Side-chain preferences of a minibinder against an M23 peptidase domain

A loop tryptophan offers its broad indole ring to the binder at this site on the target, a peptidase M23 domain-containing protein from Actinomycetes. The rest of the site combines strands and loops, with hydrophobic and charged residues side by side. All structures and statements about binding here come from computation, and none from experiment.

Target sequence: MLPAPGTHVVRAFEPPPQPWSAGHRGVDLAVVPGGPVVAPQAGVVAFAGDVAGRGVVTVRHDDGLTSSLEPVRPSVAVGTRVARGAGVGVVDAAGHCAPVTCLHWGVRTAPTRYVDPLSLVGPAGPVVLLPG

Starting sequence of the 91-residue minibinder: QIYDYDLADLFFDSLEVLAEFSAEVKRKGFKKGHKKKAKEIIDLMLKALAKHPKERKELEKKAKKVIKKGSKDLAKELLNVAPDFLKKHFQ

Predicted complex (target, then binder):
């Protein structure tokens, strides 16, 4: 599911041609500061805290995928188990869309491999990717 | 300038993965796989700095030192390996 209620994509996934190249390693969602942020799938919180001045929550899902959400002021601690749709925090001010507020949602299959999060939320439901 | 913003996004994503490793090491102790994954992320960052040889060298030196030092502070110290010019762009 999308990690914010009643939202839509404002910037699409743009896979970088090389892992170290320019691109967009997730999607940006329309949100307002203070809006709720929820887990897109069940899993365990792998990180919740500050990264280079931005609040981040990551959730390691049971299927081996990891979701990354920023900017978020976390309401959960590392190691917390969350169900799909469970609150993980609220939208914090100004992230990588600054000066506009957006919620960035990235999905990783491995530390350097990102997939289009929308491929996991299509009409047929989430796409399960096999471990590489 | 546009190139620098693209590098800042890559570095932010990389620092996020390293922070995730940091939290796991702190909770579960150091595992062999953590060092390998951290090296992979650092190697990615070094490749991204191909046109910035001074910053690449500095990152490589800092990363070697942090990785060699050990498990308890690995992730905390890995968060400090980003080159100063890239830190300025996303802080």
């Amino acid at each position: 599911m999308l990690p914010a209620p009643g939202t839509h994509v404002v910037r699409a996934f743009e896979p970088p041609p090389q892992p170290w190249s320019a691109g967009h390693r997730g999607v940006d969602l329309a949100v307002v500061p203070g809006g709720p942020v929820v887990a897109p799938q069940a899993g365990v919180v792998a990180f919740a805290g500050d990264v280079a001045g931005r609040g981040v929550v990551t959730v390691r899902h049971d299927d081996g995928l990891t979701s990354s959400l920023e900017p978020v002021r976390p309401s959960v601690a590392v190691g917390t188990r969350v169900a799909r749709g469970a609150g993980v925090g609220v939208v914090d001010a100004a992230g990588h869309c600054a000066p506009v507020t957006c919620l960035h949602w990235g999905v990783r299959t491995a530390p350097t491999r990102y997939v289009d999060p929308l491929s996991l939320v299509g009409p047929a439901g989430p796409v399960v990717l096999l471990p590489g | 300038q546009i190139y620098d913003y693209d590098l800042a996004d890559l570095f932010f994503d990389s620092l996020e993965v390293l922070a995730e490793f940091s939290a796991e090491v702190k909770r579960k102790g150091f595992k062999k796989g953590h060092k390998k994954k951290a090296k992979e992320i650092i190697d990615l960052m070094l490749k991204a700095l191909a046109k910035h040889p001074k910053e690449r060298k500095e990152l490589e030196k800092k990363a070697k030192k942090v990785i060699k030092k050990g498990s308890k502070d690995l992730a905390k110290e890995l968060l400090n390996v980003a080159p100063d010019f890239l830190k300025k762009h996303f802080q």

The binder meets the target mainly through helix 1, while helix 2 reaches the target loops bearing that tryptophan, W20, and P111. Each variant is made from the best design so far and compared with it.

The first variant, D6E, lengthens a helix 1 aspartate that rests against target A22. Predicted affinity is higher, and the mutation is kept. The glutamate touches the same alanine, so the contacts do not explain the gain.

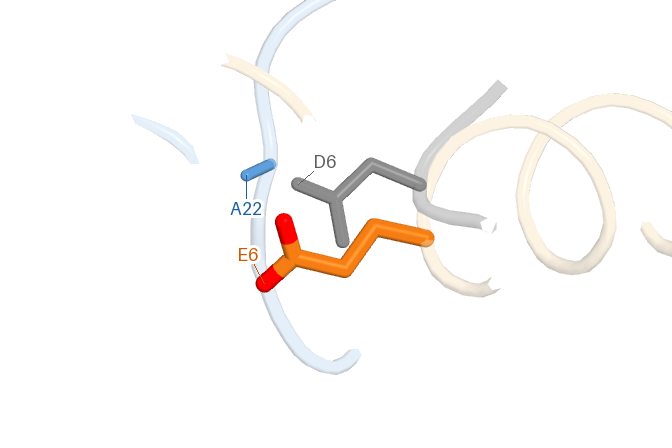
D6E beside target A22, with the old side chain in gray, the new one in orange and the target in blue. The close-ups each come from a single predicted structure, whose polar contacts are dashed; some don't hold up in repeat predictions, and the text doesn't count them.

E16D/F21W shortens a glutamate that touches target V56 and T58 and hydrogen-bonds to S68, and enlarges a phenylalanine with no stable contact. The variant is a far poorer predicted binder. It cannot be placed reliably on the target, and neither mutation can be blamed alone.

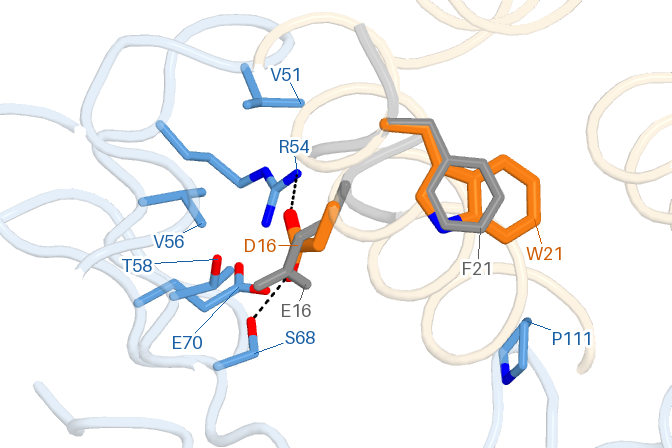
E16D/F21W with target V56, T58, S68 and P111.

E16I replaces the same glutamate, the partner of target S68, with a branched hydrocarbon. The modelled interaction gets stronger, and I16 is carried forward. It lies against target V56 and S68, suggesting that nonpolar contact is worth more here than the lost hydrogen bond.

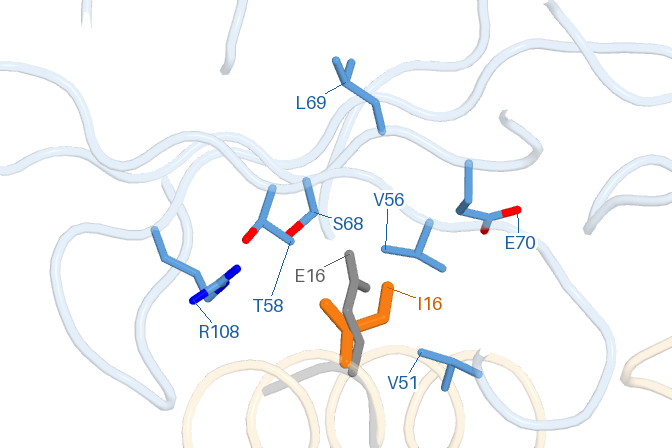
E16I among target V56, T58 and S68.

L10E/F12E puts acids in place of a leucine touching target W20 and R25 and a phenylalanine set among target V51, A52, R54, V56 and E70. Predicted affinity is much lower. E10 and E12 form salt bridges with target R25 and R54, respectively, but E12 loses the ring's hydrophobic contacts and approaches the like-charged target E70. The ion pairs probably cannot repay these costs.

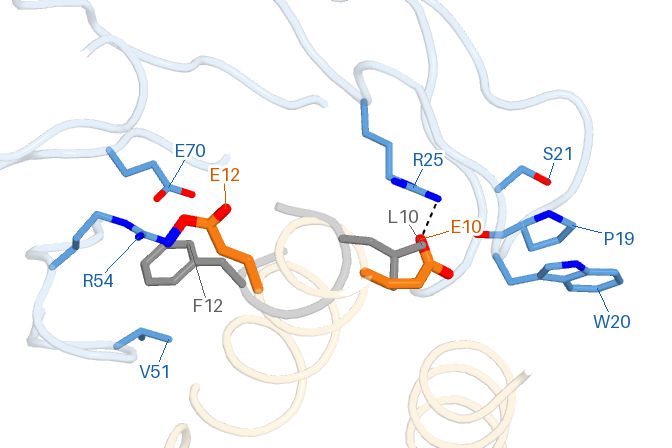
L10E/F12E with target W20, R25, R54 and E70.

D13E extends a helix 1 aspartate that only grazes target R25, H104 and Y114. The change is computed to be unfavorable. Although the glutamate hydrogen-bonds to target H104 and Y114, it also comes near E70, where repulsion may outweigh the new bonds.

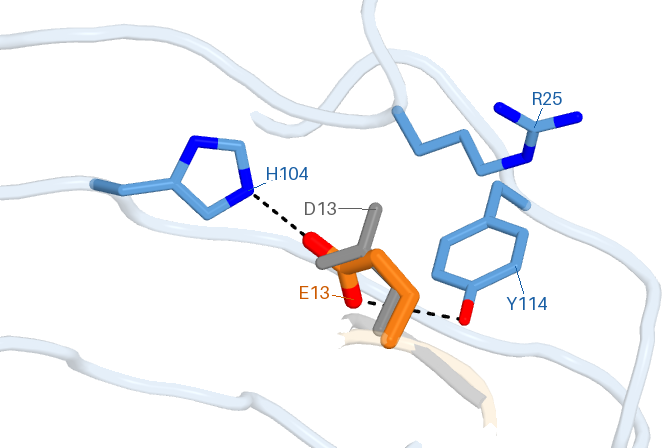
D13E beside target R25, H104 and Y114.

D9Q/P83T changes a helix 1 aspartate in marginal contact with target H96 and a helix 4 proline with no regular partner. The result is a far better predicted binder, and both mutations are retained. Q9 lies against target H96 and hydrogen-bonds to it, T83 meets target A52, and binder E6 gains bonds to target R11 and the G23 backbone. A longer, neutral amide may suit the histidine better, although the mutations are not tested separately.

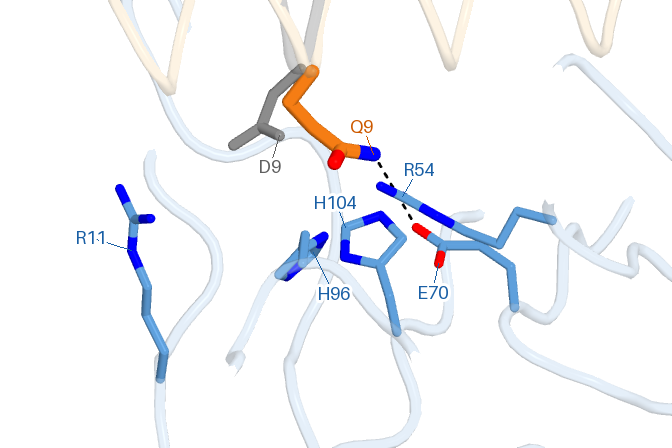
D9Q with target R54, E70, H96 and H104.

L44I/A48S/K87L alters a helix 2 leucine touching target P19, W20 and T112, an alanine at the edge of W20, and a helix 4 lysine against target A52. Predicted affinity is about the same, and the variant is set aside. I44 preserves the leucine's contacts, while S48 meets the tryptophan and L87 loosens its contact with A52, apparently small adjustments.

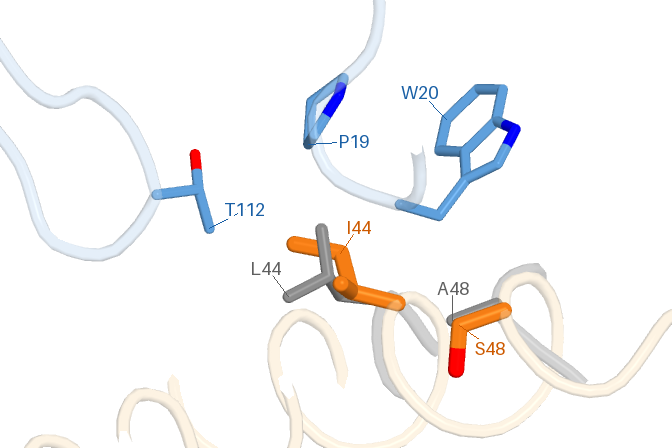
L44I/A48S beside target P19, W20 and T112.

Q9H/L10D/F12V replaces the glutamine bonded to target H96, the leucine against target W20 and R25, and the phenylalanine beside target V51 and V56. By the model, this variant is less likely to bind. H9 hydrogen-bonds to target H96 and H104, and D10 pairs with R25, but V12 merely brushes target R54. Losing the large side chain at position 12 is a plausible cause, though not an isolated one.

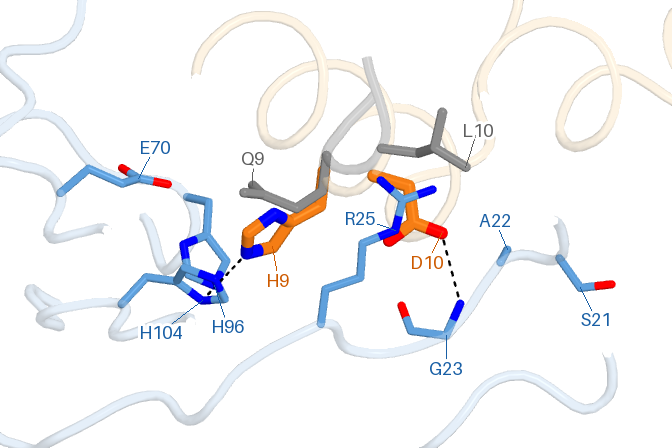
Q9H/L10D with target G23, R25, H96 and H104.

In Q9H/I16Y, the partner of target H96 changes again, together with the isoleucine touching target V56 and S68. The modelled interaction gets weaker. H9 bonds to the backbone of H96, and Y16 hydrogen-bonds to target R54 and E70. The tyrosine also takes over contacts with target V51, V56 and E70 from binder F12, so the rings may compete for space. H9, common to this variant and the previous one, may also contribute.

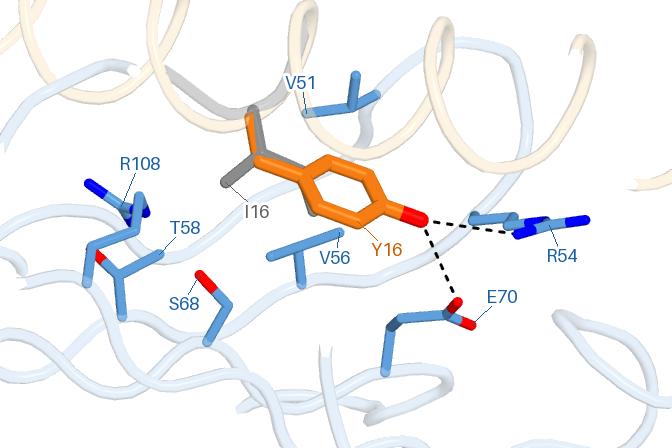
I16Y among target V51, R54, V56 and E70.

V17L/E20H changes a valine against target R108 and P111, and a glutamate that touches target A46 and F47, hydrogen-bonds to T58 and forms a salt bridge with R108. Predicted affinity is lower. L17 keeps the valine's partners, whereas H20 retains only the bond to T58, which points to the lost salt bridge and packing as likely causes.

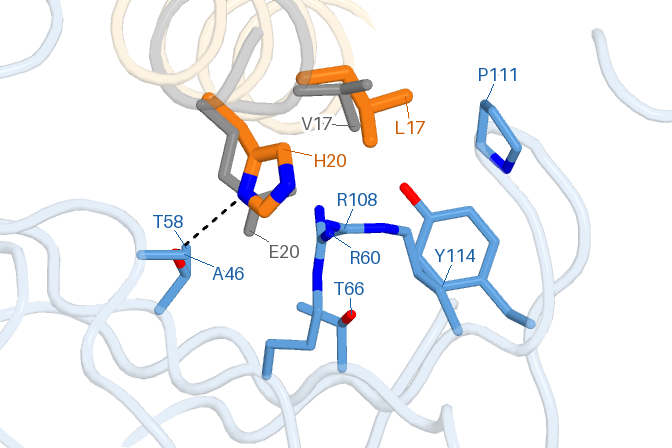
V17L/E20H with target A46, T58, R108 and P111.

F21V/A48M shrinks a phenylalanine that now touches target P111 and enlarges the alanine bordering target W20. The pair is computed to be roughly neutral and is not kept. M48 reaches the tryptophan, but binder L10 loses it and V21 leaves P111, so gains and losses may cancel.

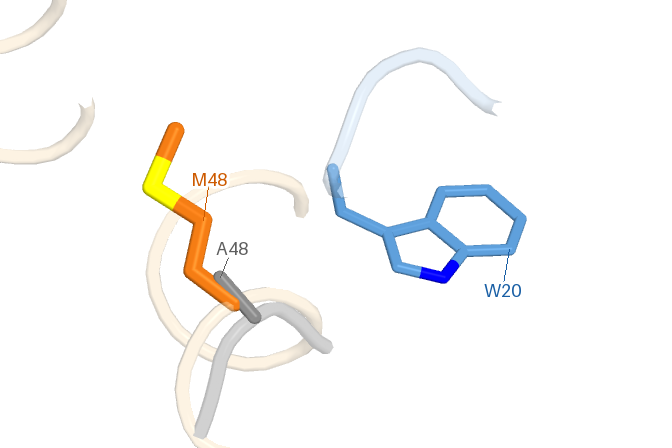
A48M beside target W20.

F12Y adds a hydroxyl to the ring lying among target V51, A52, R54, V56 and E70. Predicted affinity hardly moves, and phenylalanine stays. The tyrosine keeps most of these contacts and adds hydrogen bonding to the target backbone, which may only offset the cost of removing water from its hydroxyl.

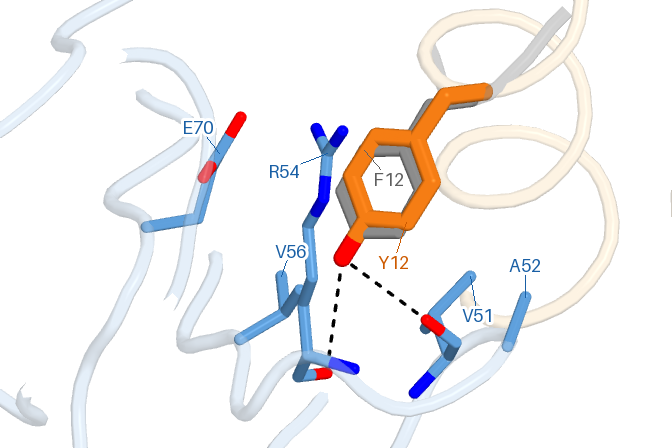
F12Y among target V51, A52, R54, V56 and E70.

L10R/L44V/L86V replaces three leucines: the first touches target W20 and R25, the second P19, W20 and T112, and the third skims A52. This variant is a better predicted binder and becomes the best design so far. R10 hydrogen-bonds to the backbone of target W20 and lies along S21 and A22, though close to the like-charged R25. V44 keeps the leucine's partners and V86 has no stable contact, leaving the source of the gain unclear.

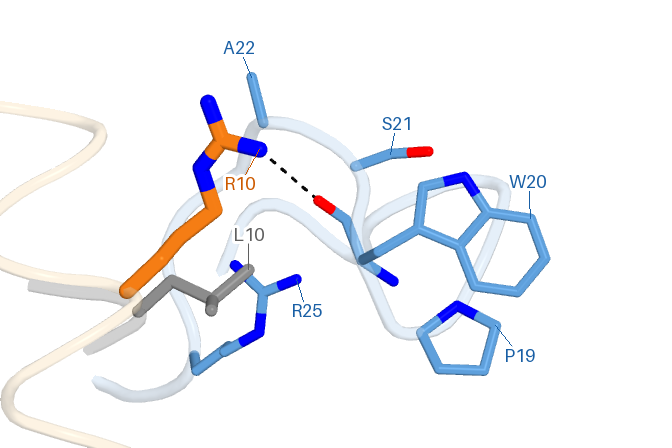
L10R with target W20, S21, A22 and R25.

R10L removes that arginine and its bond to the target W20 backbone. The modelled interaction is essentially unchanged, and R10 remains. Leucine again touches target W20 and R25 and seems to serve equally well. The preceding gain therefore probably involves L44V, L86V or both, for reasons the contacts do not reveal.

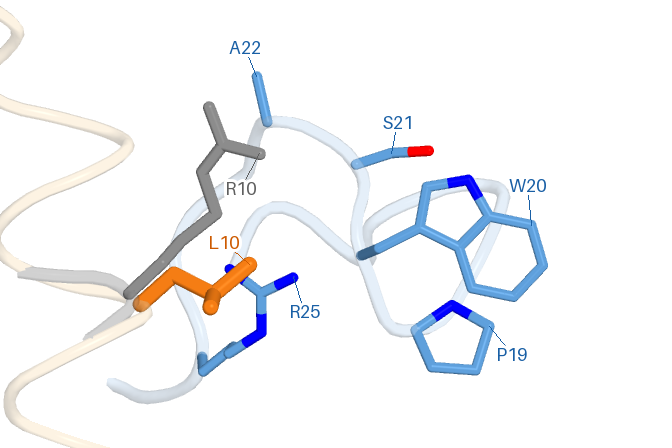
R10L with target W20, S21, A22 and R25.

F12M/R27M substitutes methionine for the ring against target V51, R54, V56 and E70 and for a helix 1 arginine touching target V78. The variant is about as likely to bind, by the model, and is not adopted. M12 holds on to target V51 and R54, and M27 touches V78 and G79. A long nonpolar side chain may thus stand in for the ring.

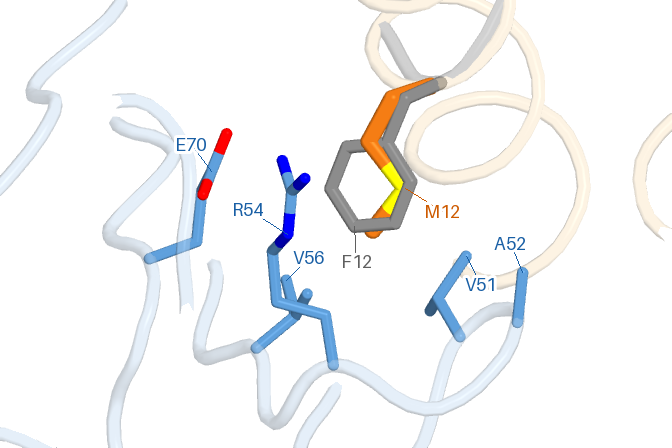
F12M among target V51, R54, V56 and E70.

E6D/R10L restores two starting residues, replacing the glutamate bonded to the target G23 backbone and the arginine bonded to that of W20. Predicted affinity is similar, so neither reversion is kept. D6 touches only target A22, and L10 returns to W20 and R25. The early advantage of E6 seems to depend on the surrounding sequence.

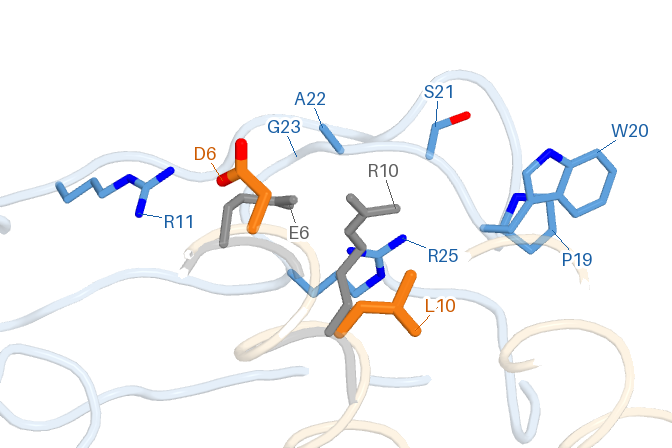
E6D/R10L with target W20, A22, G23 and R25.

K47M removes the charge from a helix 2 side chain lying against target W20. The computed effect is negligible, and lysine stays. Methionine makes the same contact, suggesting that it depends on the nonpolar part of the chain.

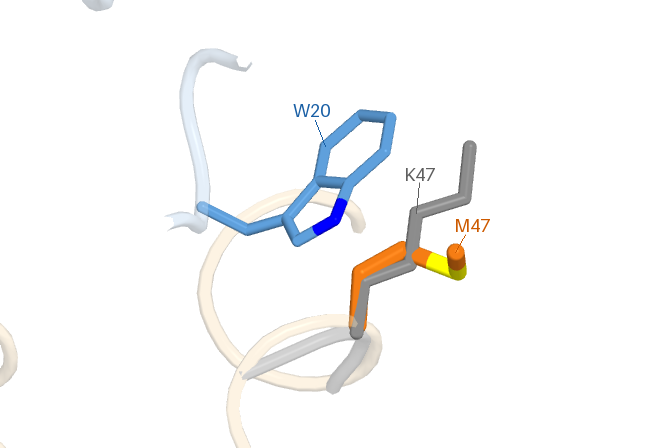
K47M beside target W20.

The best design overall carries D6E/D9Q/L10R/E16I/L44V/P83T/L86V. It is a far better predicted binder than the start, and its interface is modelled with confidence.

Final sequence: QIYDYELAQRFFDSLIVLAEFSAEVKRKGFKKGHKKKAKEIIDVMLKALAKHPKERKELEKKAKKVIKKGSKDLAKELLNVATDFVKKHFQ

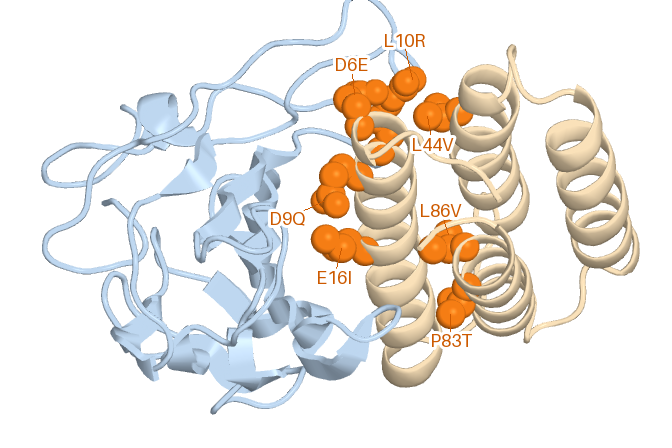
The final complex, with the target in pale blue, the binder in pale orange and side chains that differ from the start as orange spheres.

The predictions favor an interface carried by helix 1. Binder position 12 calls for a large, mostly nonpolar side chain against target V51 and R54, with phenylalanine, tyrosine and apparently methionine all acceptable. Isoleucine suits position 16, beside target V56. Around this hydrophobic center, the favored designs have glutamine at 9, bonded to target H96, and glutamate at 20, paired with target R108, although both preferences rest on combined mutations. Threonine at 83, which arrives together with Q9, adds contact with target A52.

The target's W20 loop is more permissive, accepting leucine or arginine at binder position 10, a branched aliphatic residue at 44, and lysine or methionine at 47. The predictions argue against a longer acid at 13, near target E70, and, less directly, against small or acidic residues at 12, aspartate or tyrosine at 16, and histidine at 9 or 20. Added hydrogen bonds and salt bridges do not raise predicted affinity in any variant that gives up the hydrophobic contacts of position 12.